# Editing a minibinder against an Aha1-like domain

The surface covered by this minibinder was made largely of loops, bordered by helical residues and a hydrophobic patch on the strands. It belonged to the target, Activator of Hsp90 ATPase homologue 1/2-like C-terminal domain-containing protein.

Target sequence: MEEKTMRNSEDISVIIINGDIETVWDAITDEKKLKEWYAPGSPWEIPNLKVGEQAKFTLMPSVHNNLSDPYSMTMTIRTVTPYEEFSIYLDEQQMLLSFALHSERNGVSVTINSAGFNESLANLKALVEGKEIPYV

Starting binder, 64 residues: VTIEEMDKVLEEMIEKAEKYLKKTGKKVKKSASLELFLNFYKLFARLKTKKARRIVKKVKELVQ

All structures and changes in binding described here were computed, and none was measured.

At the start, the binder's second helix supplied most of the interface, with L36, F37 and F40 lying against mainly aromatic and aliphatic target side chains. Its first helix ran past target N66, L67 and Y71. Each design was made from the best one so far, called the current lead, and compared with it. Edited positions always refer to the binder.

## F to K at position 44

Once this edit was made, the predicted interaction with the target was undermined. F44, late in the second helix, had rested against target Q93, whereas the lysine design could not be placed reliably. A positive charge may have been unwelcome there, though no contacts were available to confirm it. The starting design remained the current lead.

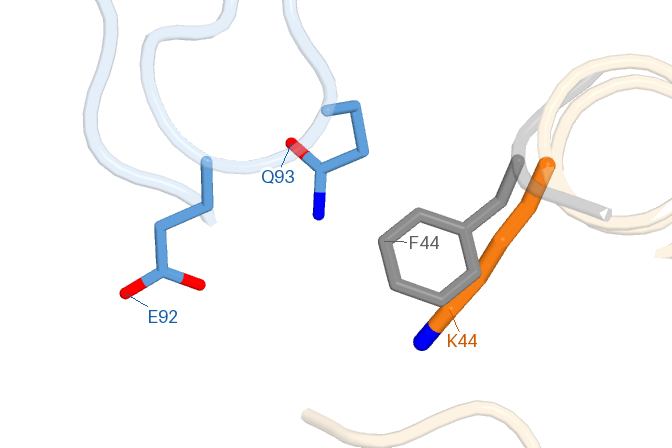
F to K at position 44, overlaid on the earlier pose, with the old side chain gray, the new one orange, and target E92 and Q93 blue. Dashes in these pictures mark polar contacts in a single prediction; the text goes by what most predictions agree on, which may be fewer bonds.

## L to Q at position 36

The short version for this edit: predicted binding was far better. In the second helix, L36 had nestled against target Y38, A39 and F117. Glutamine kept that packing and added hydrogen bonds to target Y38 and S120. The site looked hydrophobic, but its hydroxyl groups apparently favored an amide, which can pair with them as leucine cannot. This design became the current lead.

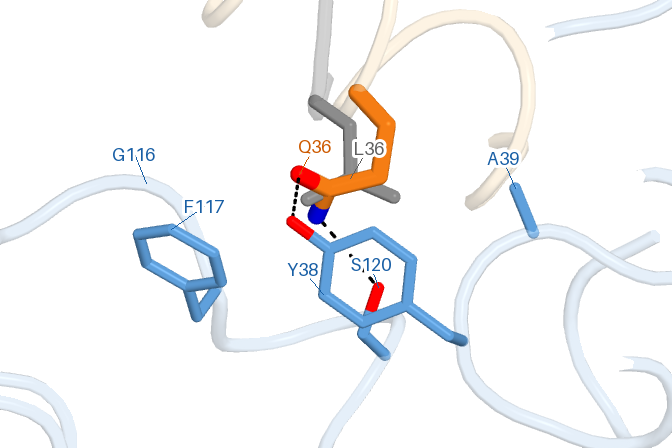
L to Q at position 36, among target Y38, A39, F117 and S120.

## A to V at position 32, K to L at 42, R to K at 46

Per the model, binding after these edits fell far below that of the current lead, and they were dropped. A32, opening the second helix, had made backbone hydrogen bonds with target Y135 and V136. Binder K42 had only grazed target A115, and binder R46 had leaned on target Q93. No dependable pose emerged. Branched valine may have crowded the backbone pairing, but its effect was not isolated.

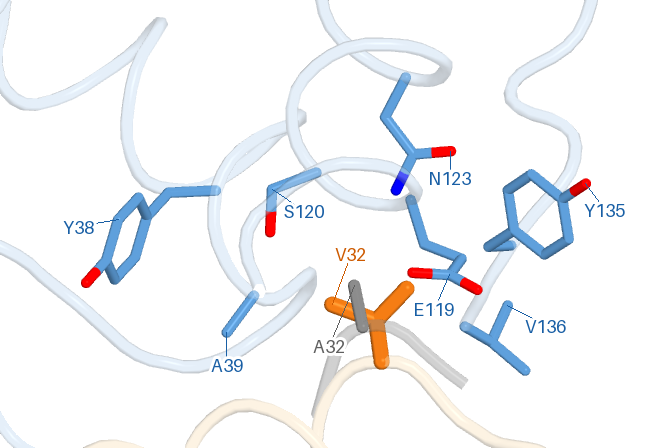
A to V at position 32, with target E119, Y135 and V136.

## A to P at position 32

This edit was flagged for a large predicted affinity loss and was not kept. Proline still touched target E119 and Y135 and also lay against target P40 and V136, but alanine's backbone hydrogen bonds vanished. Proline has no backbone NH to donate, and extra packing apparently could not make up for that.

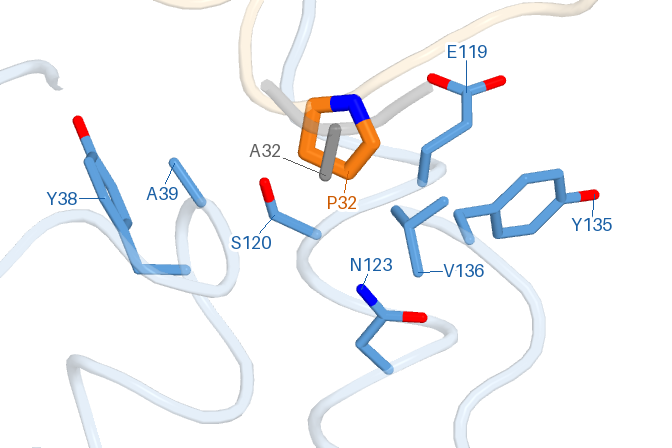
A to P at position 32, beside target E119, Y135 and V136.

## V to Y at position 1, M to I at 13, N to F at 39

With these edits made, the modelled interaction stayed about as it was in the current lead. At the binder's terminus, tyrosine kept valine's contact with target Y71 and bonded to the backbone of target S68 and D69. In the first helix, I13 touched target N65 as well as N66. Binder F39 traded a hydrogen bond to target G116 for hydrophobic contact with target L90 and M95. Gains and losses may have cancelled, and the lead was unchanged.

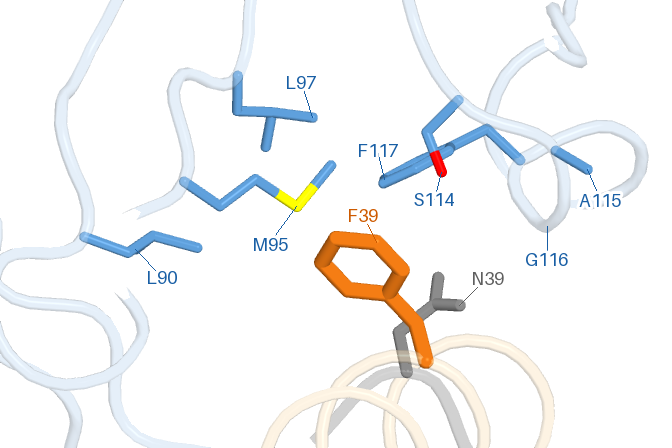
N to F at position 39, near target L90, M95, G116 and F117.

## V to M at position 1, F to I at 40, F to N at 44

In short, these edits gave better predicted binding. The longer M1 reached target L67 in addition to Y71. Binder I40, in the second helix, stayed against target L59, Y71 and M73 while giving up F57 and S72. Where F44 had by now only brushed the surface, N44 formed hydrogen bonds with target Y71 and Q93. No edit could be credited alone, and all three passed into the current lead.

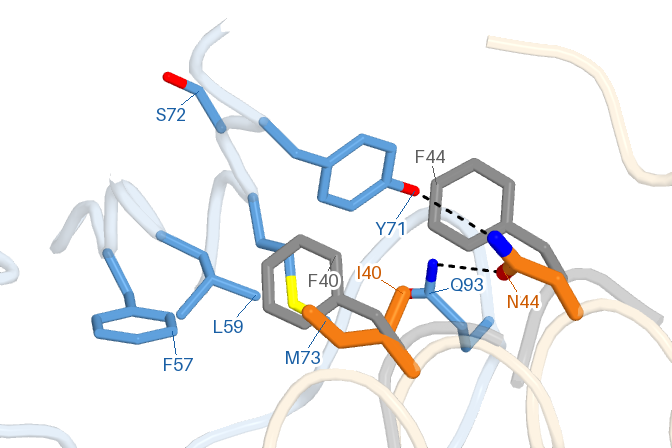
F to I at position 40 and F to N at position 44, with target L59, Y71, M73 and Q93.

## K to H at position 16

According to the model, binding after this edit moved neither up nor down appreciably. K16 had reached from the first helix to form a hydrogen bond with target N66, while the shorter histidine found no lasting partner. That bond probably contributed little, as is common for flexible polar side chains. The current lead kept lysine.

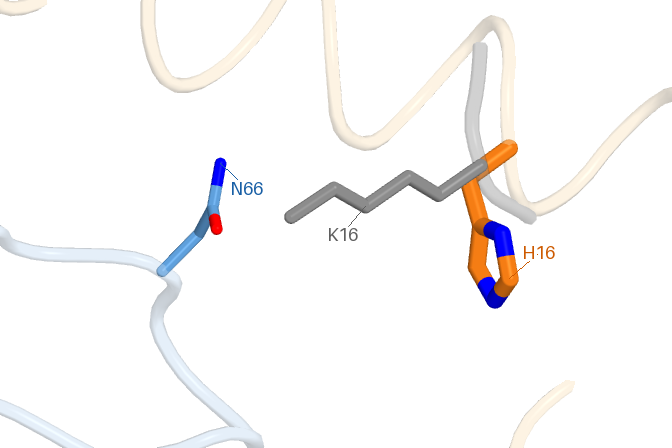
K to H at position 16, near target N66.

## A to P at position 32, on the updated lead

The flag on this edit was a large computed loss of affinity. Proline gained contact with target A39 and P40, but alanine's backbone bonds to target Y135 and V136 disappeared again. Nearby, binder E35 lost its hold on target G116 and F117, suggesting that the disturbance spread along the helix. Alanine stayed.

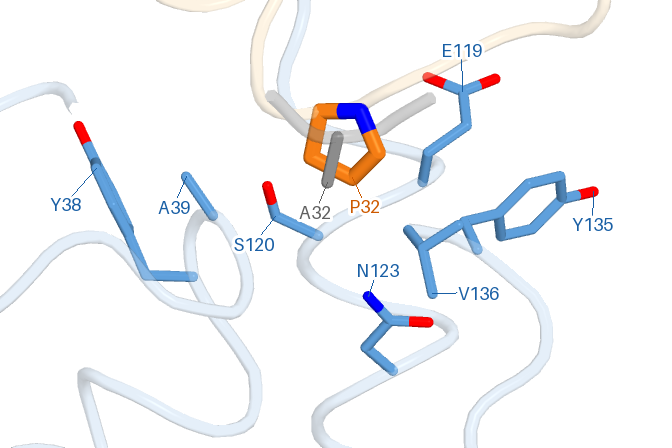
A to P at position 32, with target A39, E119, Y135 and V136.

## V to I at position 9, K to R at 16, R to K at 46

Once these edits were made, the expected interaction was roughly preserved. In the first helix, I9 still touched target N66 but lacked valine's backbone hydrogen bond to it and the contact with target L67. Binder R16 bonded to target N66 as lysine had, and K46, in a binder loop, lost only glancing contacts. These positions seemed tolerant of conservative edits, and the current lead stood.

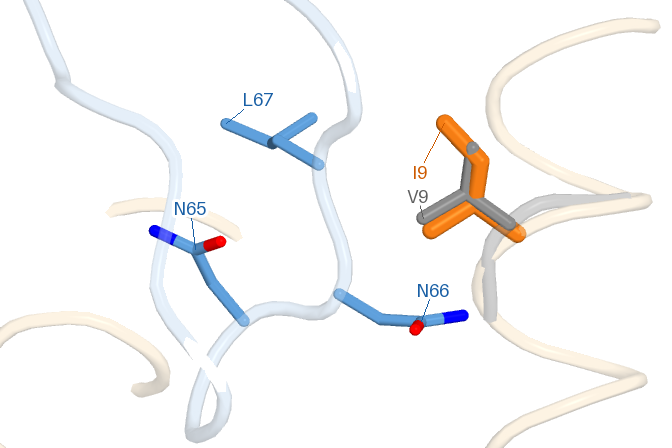
V to I at position 9, alongside target N65, N66 and L67.

## L to P at position 34

The short version here: binding was predicted to be far worse. L34 had made only faint contact with target H64 and N65, yet the proline design had no trustworthy placement. Proline probably distorted the second helix, which presented the main binding residues. The edit was discarded.

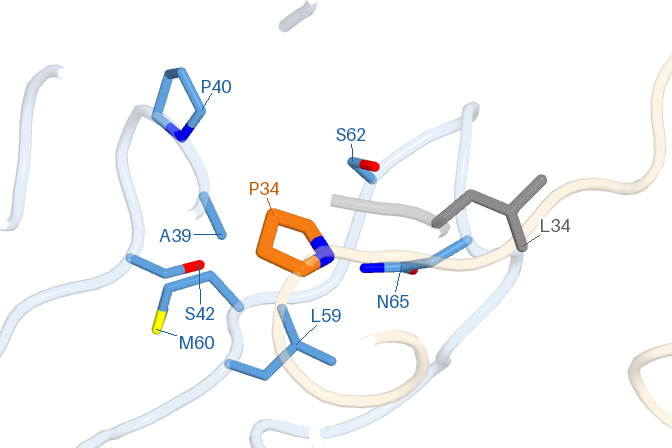
L to P at position 34, overlaid on the earlier pose near target P40, M60, S62 and N65.

## E to V at position 35

Per the model, this edit left binding about level with the current lead. From the second helix, E35 had formed hydrogen bonds with the target backbone from F117 to S120, but it also sat near the like charge of target E119. Valine merely rested against that glutamate. Relief from repulsion may have offset the lost bonds. The edit was not carried forward.

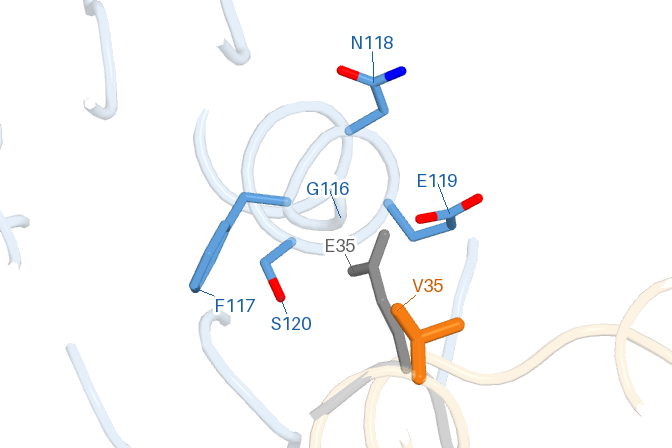
E to V at position 35, beside target G116 through S120.

## F to R at position 37

This edit drew a flag for a steep drop in predicted affinity. F37 had extended from the second helix onto target L59, N65 and L67, and with arginine no convincing pose was found. A charged group was probably a poor substitute for an aromatic ring beside those leucines. The current lead kept phenylalanine.

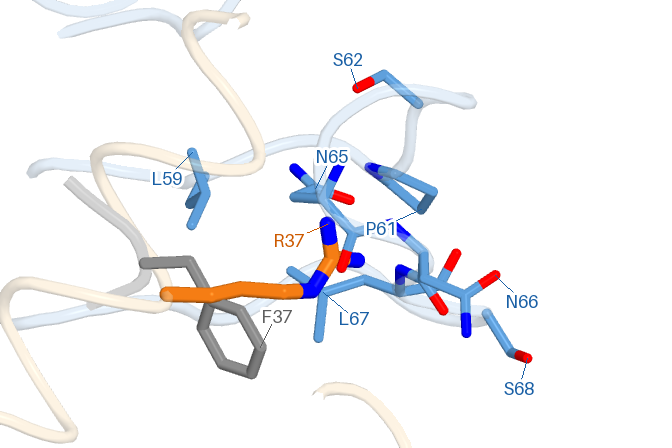
F to R at position 37, overlaid on the earlier pose with target L59, N65 and L67.

## F to V at position 37, L to T at 43, N to M at 44

Once these edits were in place, the modelled interaction was severely undermined. The small V37 scarcely reached target L59 and N65, where the ring had sat. Binder T43 kept leucine's contact with target Q93 but lost target M95, and methionine gave up the hydrogen bonds of binder N44. Thinner hydrophobic packing along the second helix was a plausible cause, although the edits were not separated. None was kept.

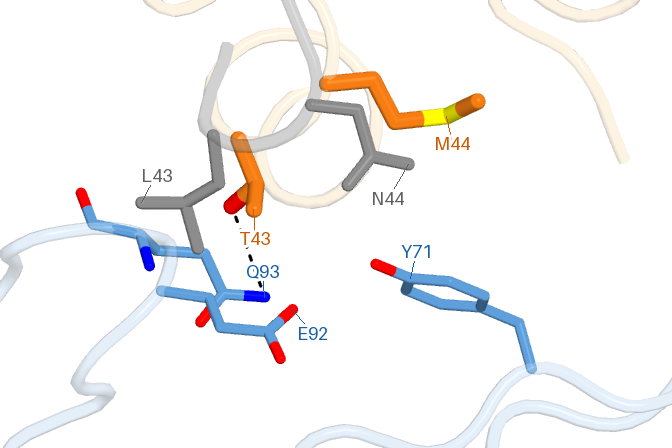
L to T at position 43 and N to M at position 44, with the old binder overlaid on the new pose near target Y71, E92 and Q93.

## V to L at position 9, E to I at 35, L to E at 43

In brief, predicted binding was far worse with these edits. L9 only skimmed target N66 and L67, where valine had packed, and binder I35 lost glutamate's hydrogen bonds. Binder E43 put a charge against hydrophobic target M95. Since valine had been tolerated at position 35, that charge was a reasonable suspect, though an unproven one. The current lead was retained.

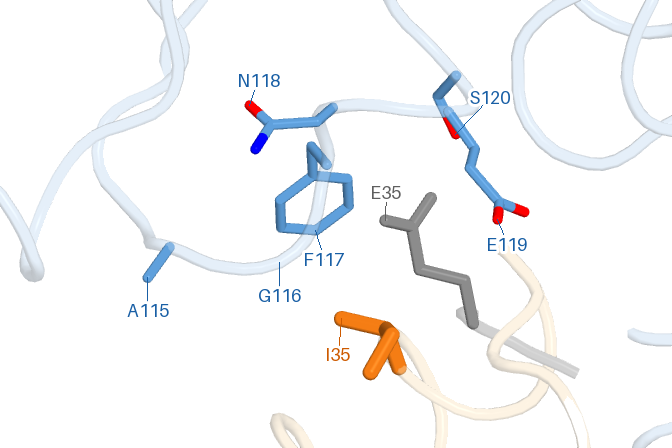
E to I at position 35, with target A115 through S120.

## S to Y at position 31, Q to F at 36, N to Y at 44

In the model, binding after these edits moved sharply downward. S31, in the loop before the second helix, had touched target H64 and bonded to the backbone of target V136. Binder Q36 and N44 had also made hydrogen bonds. With bulky rings replacing all three, the design could not be positioned with confidence. Crowding and lost polar pairing were both possible causes, and the edits were dropped.

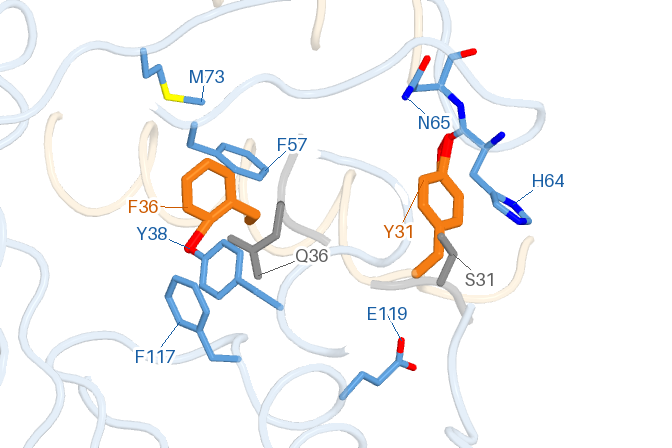
Q to F at position 36 and S to Y at position 31, with target Y38, H64, F117 and E119.

## N to L at position 44

The flag on this edit: little or no change in predicted affinity. Leucine only brushed target Y71 and Q93, to which asparagine had been hydrogen bonded. Those bonds therefore seemed dispensable, a caution against crediting them for the earlier gain that included N44. The current lead kept asparagine.

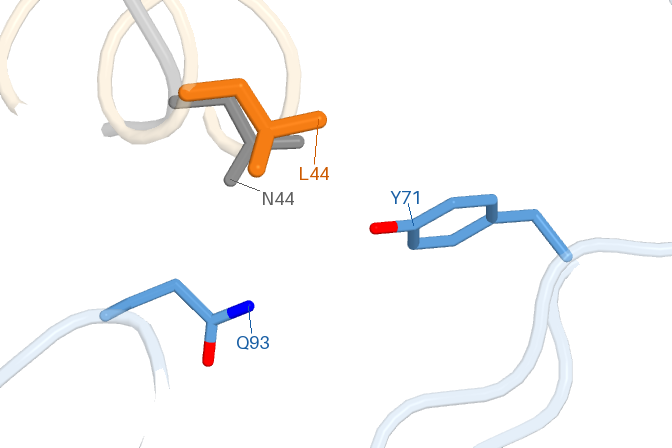
N to L at position 44, near target Y71 and Q93.

## A to T at position 45

Once this edit was made, the predicted interaction was greatly strengthened. Neither alanine nor threonine, at the end of the second helix, made persistent contact with the target, so the contacts did not explain the gain. An indirect effect on the binder's shape was possible. This design became the current lead.

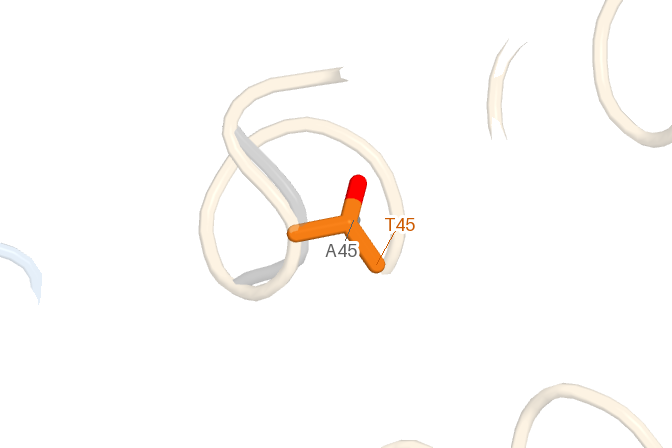
A to T at position 45, with no target residue close enough to be drawn.

## M to Y at position 13, A to P at 32, N to Y at 44

The short version for these edits: worse binding was expected. Y13 lay against target N66 as methionine had, and binder Y44 kept a hydrogen bond to target Y71 while adding one to target E92. Binder P32, however, lost the backbone bond to target V136. The earlier single edits made proline the likeliest cause, and the current lead stayed.

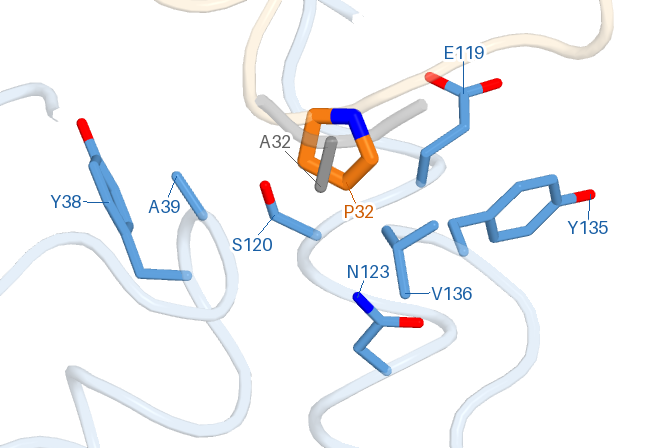
A to P at position 32, among target E119, N123, Y135 and V136.

## The best design overall

The design that introduced T45 ranked highest, with far better predicted binding than the start and a confidently modelled interface. It carried V to M at position 1, L to Q at position 36, F to I at position 40, F to N at position 44 and A to T at position 45.

Final sequence: MTIEEMDKVLEEMIEKAEKYLKKTGKKVKKSASLEQFLNIYKLNTRLKTKKARRIVKKVKELVQ

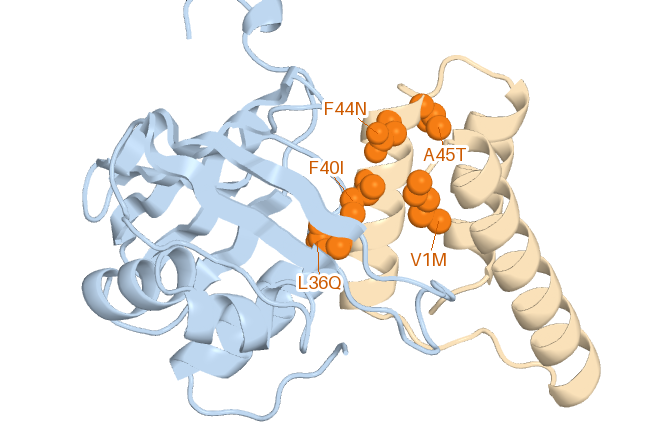
The whole final complex, with the target pale blue, the binder pale orange and side chains that differ from the start as orange spheres.

## What this target wanted from a binder

The predictions favored an interface carried by an intact second helix. At position 32 they favored a small alanine whose backbone could pair with target V136. At position 36 they favored glutamine, which combined packing with hydrogen bonds to target Y38 and S120. Hydrophobic side chains completed that face: phenylalanine at position 37 against target L59 and L67 and, on evidence from combined edits only, isoleucine at 40 and leucine at 43. Threonine at position 45 was strongly favored for reasons the contacts left open.

Positions 16, 35 and 44 each gave up hydrogen bonds at little predicted cost. The predictions weighed against proline at 32 or 34, arginine at 37 and lysine at 44. They also disfavored combinations that put valine at 32, reduced the hydrophobic side chains at 37 and 43, placed a charge at 43, or brought aromatic rings to 31, 36 and 44 together.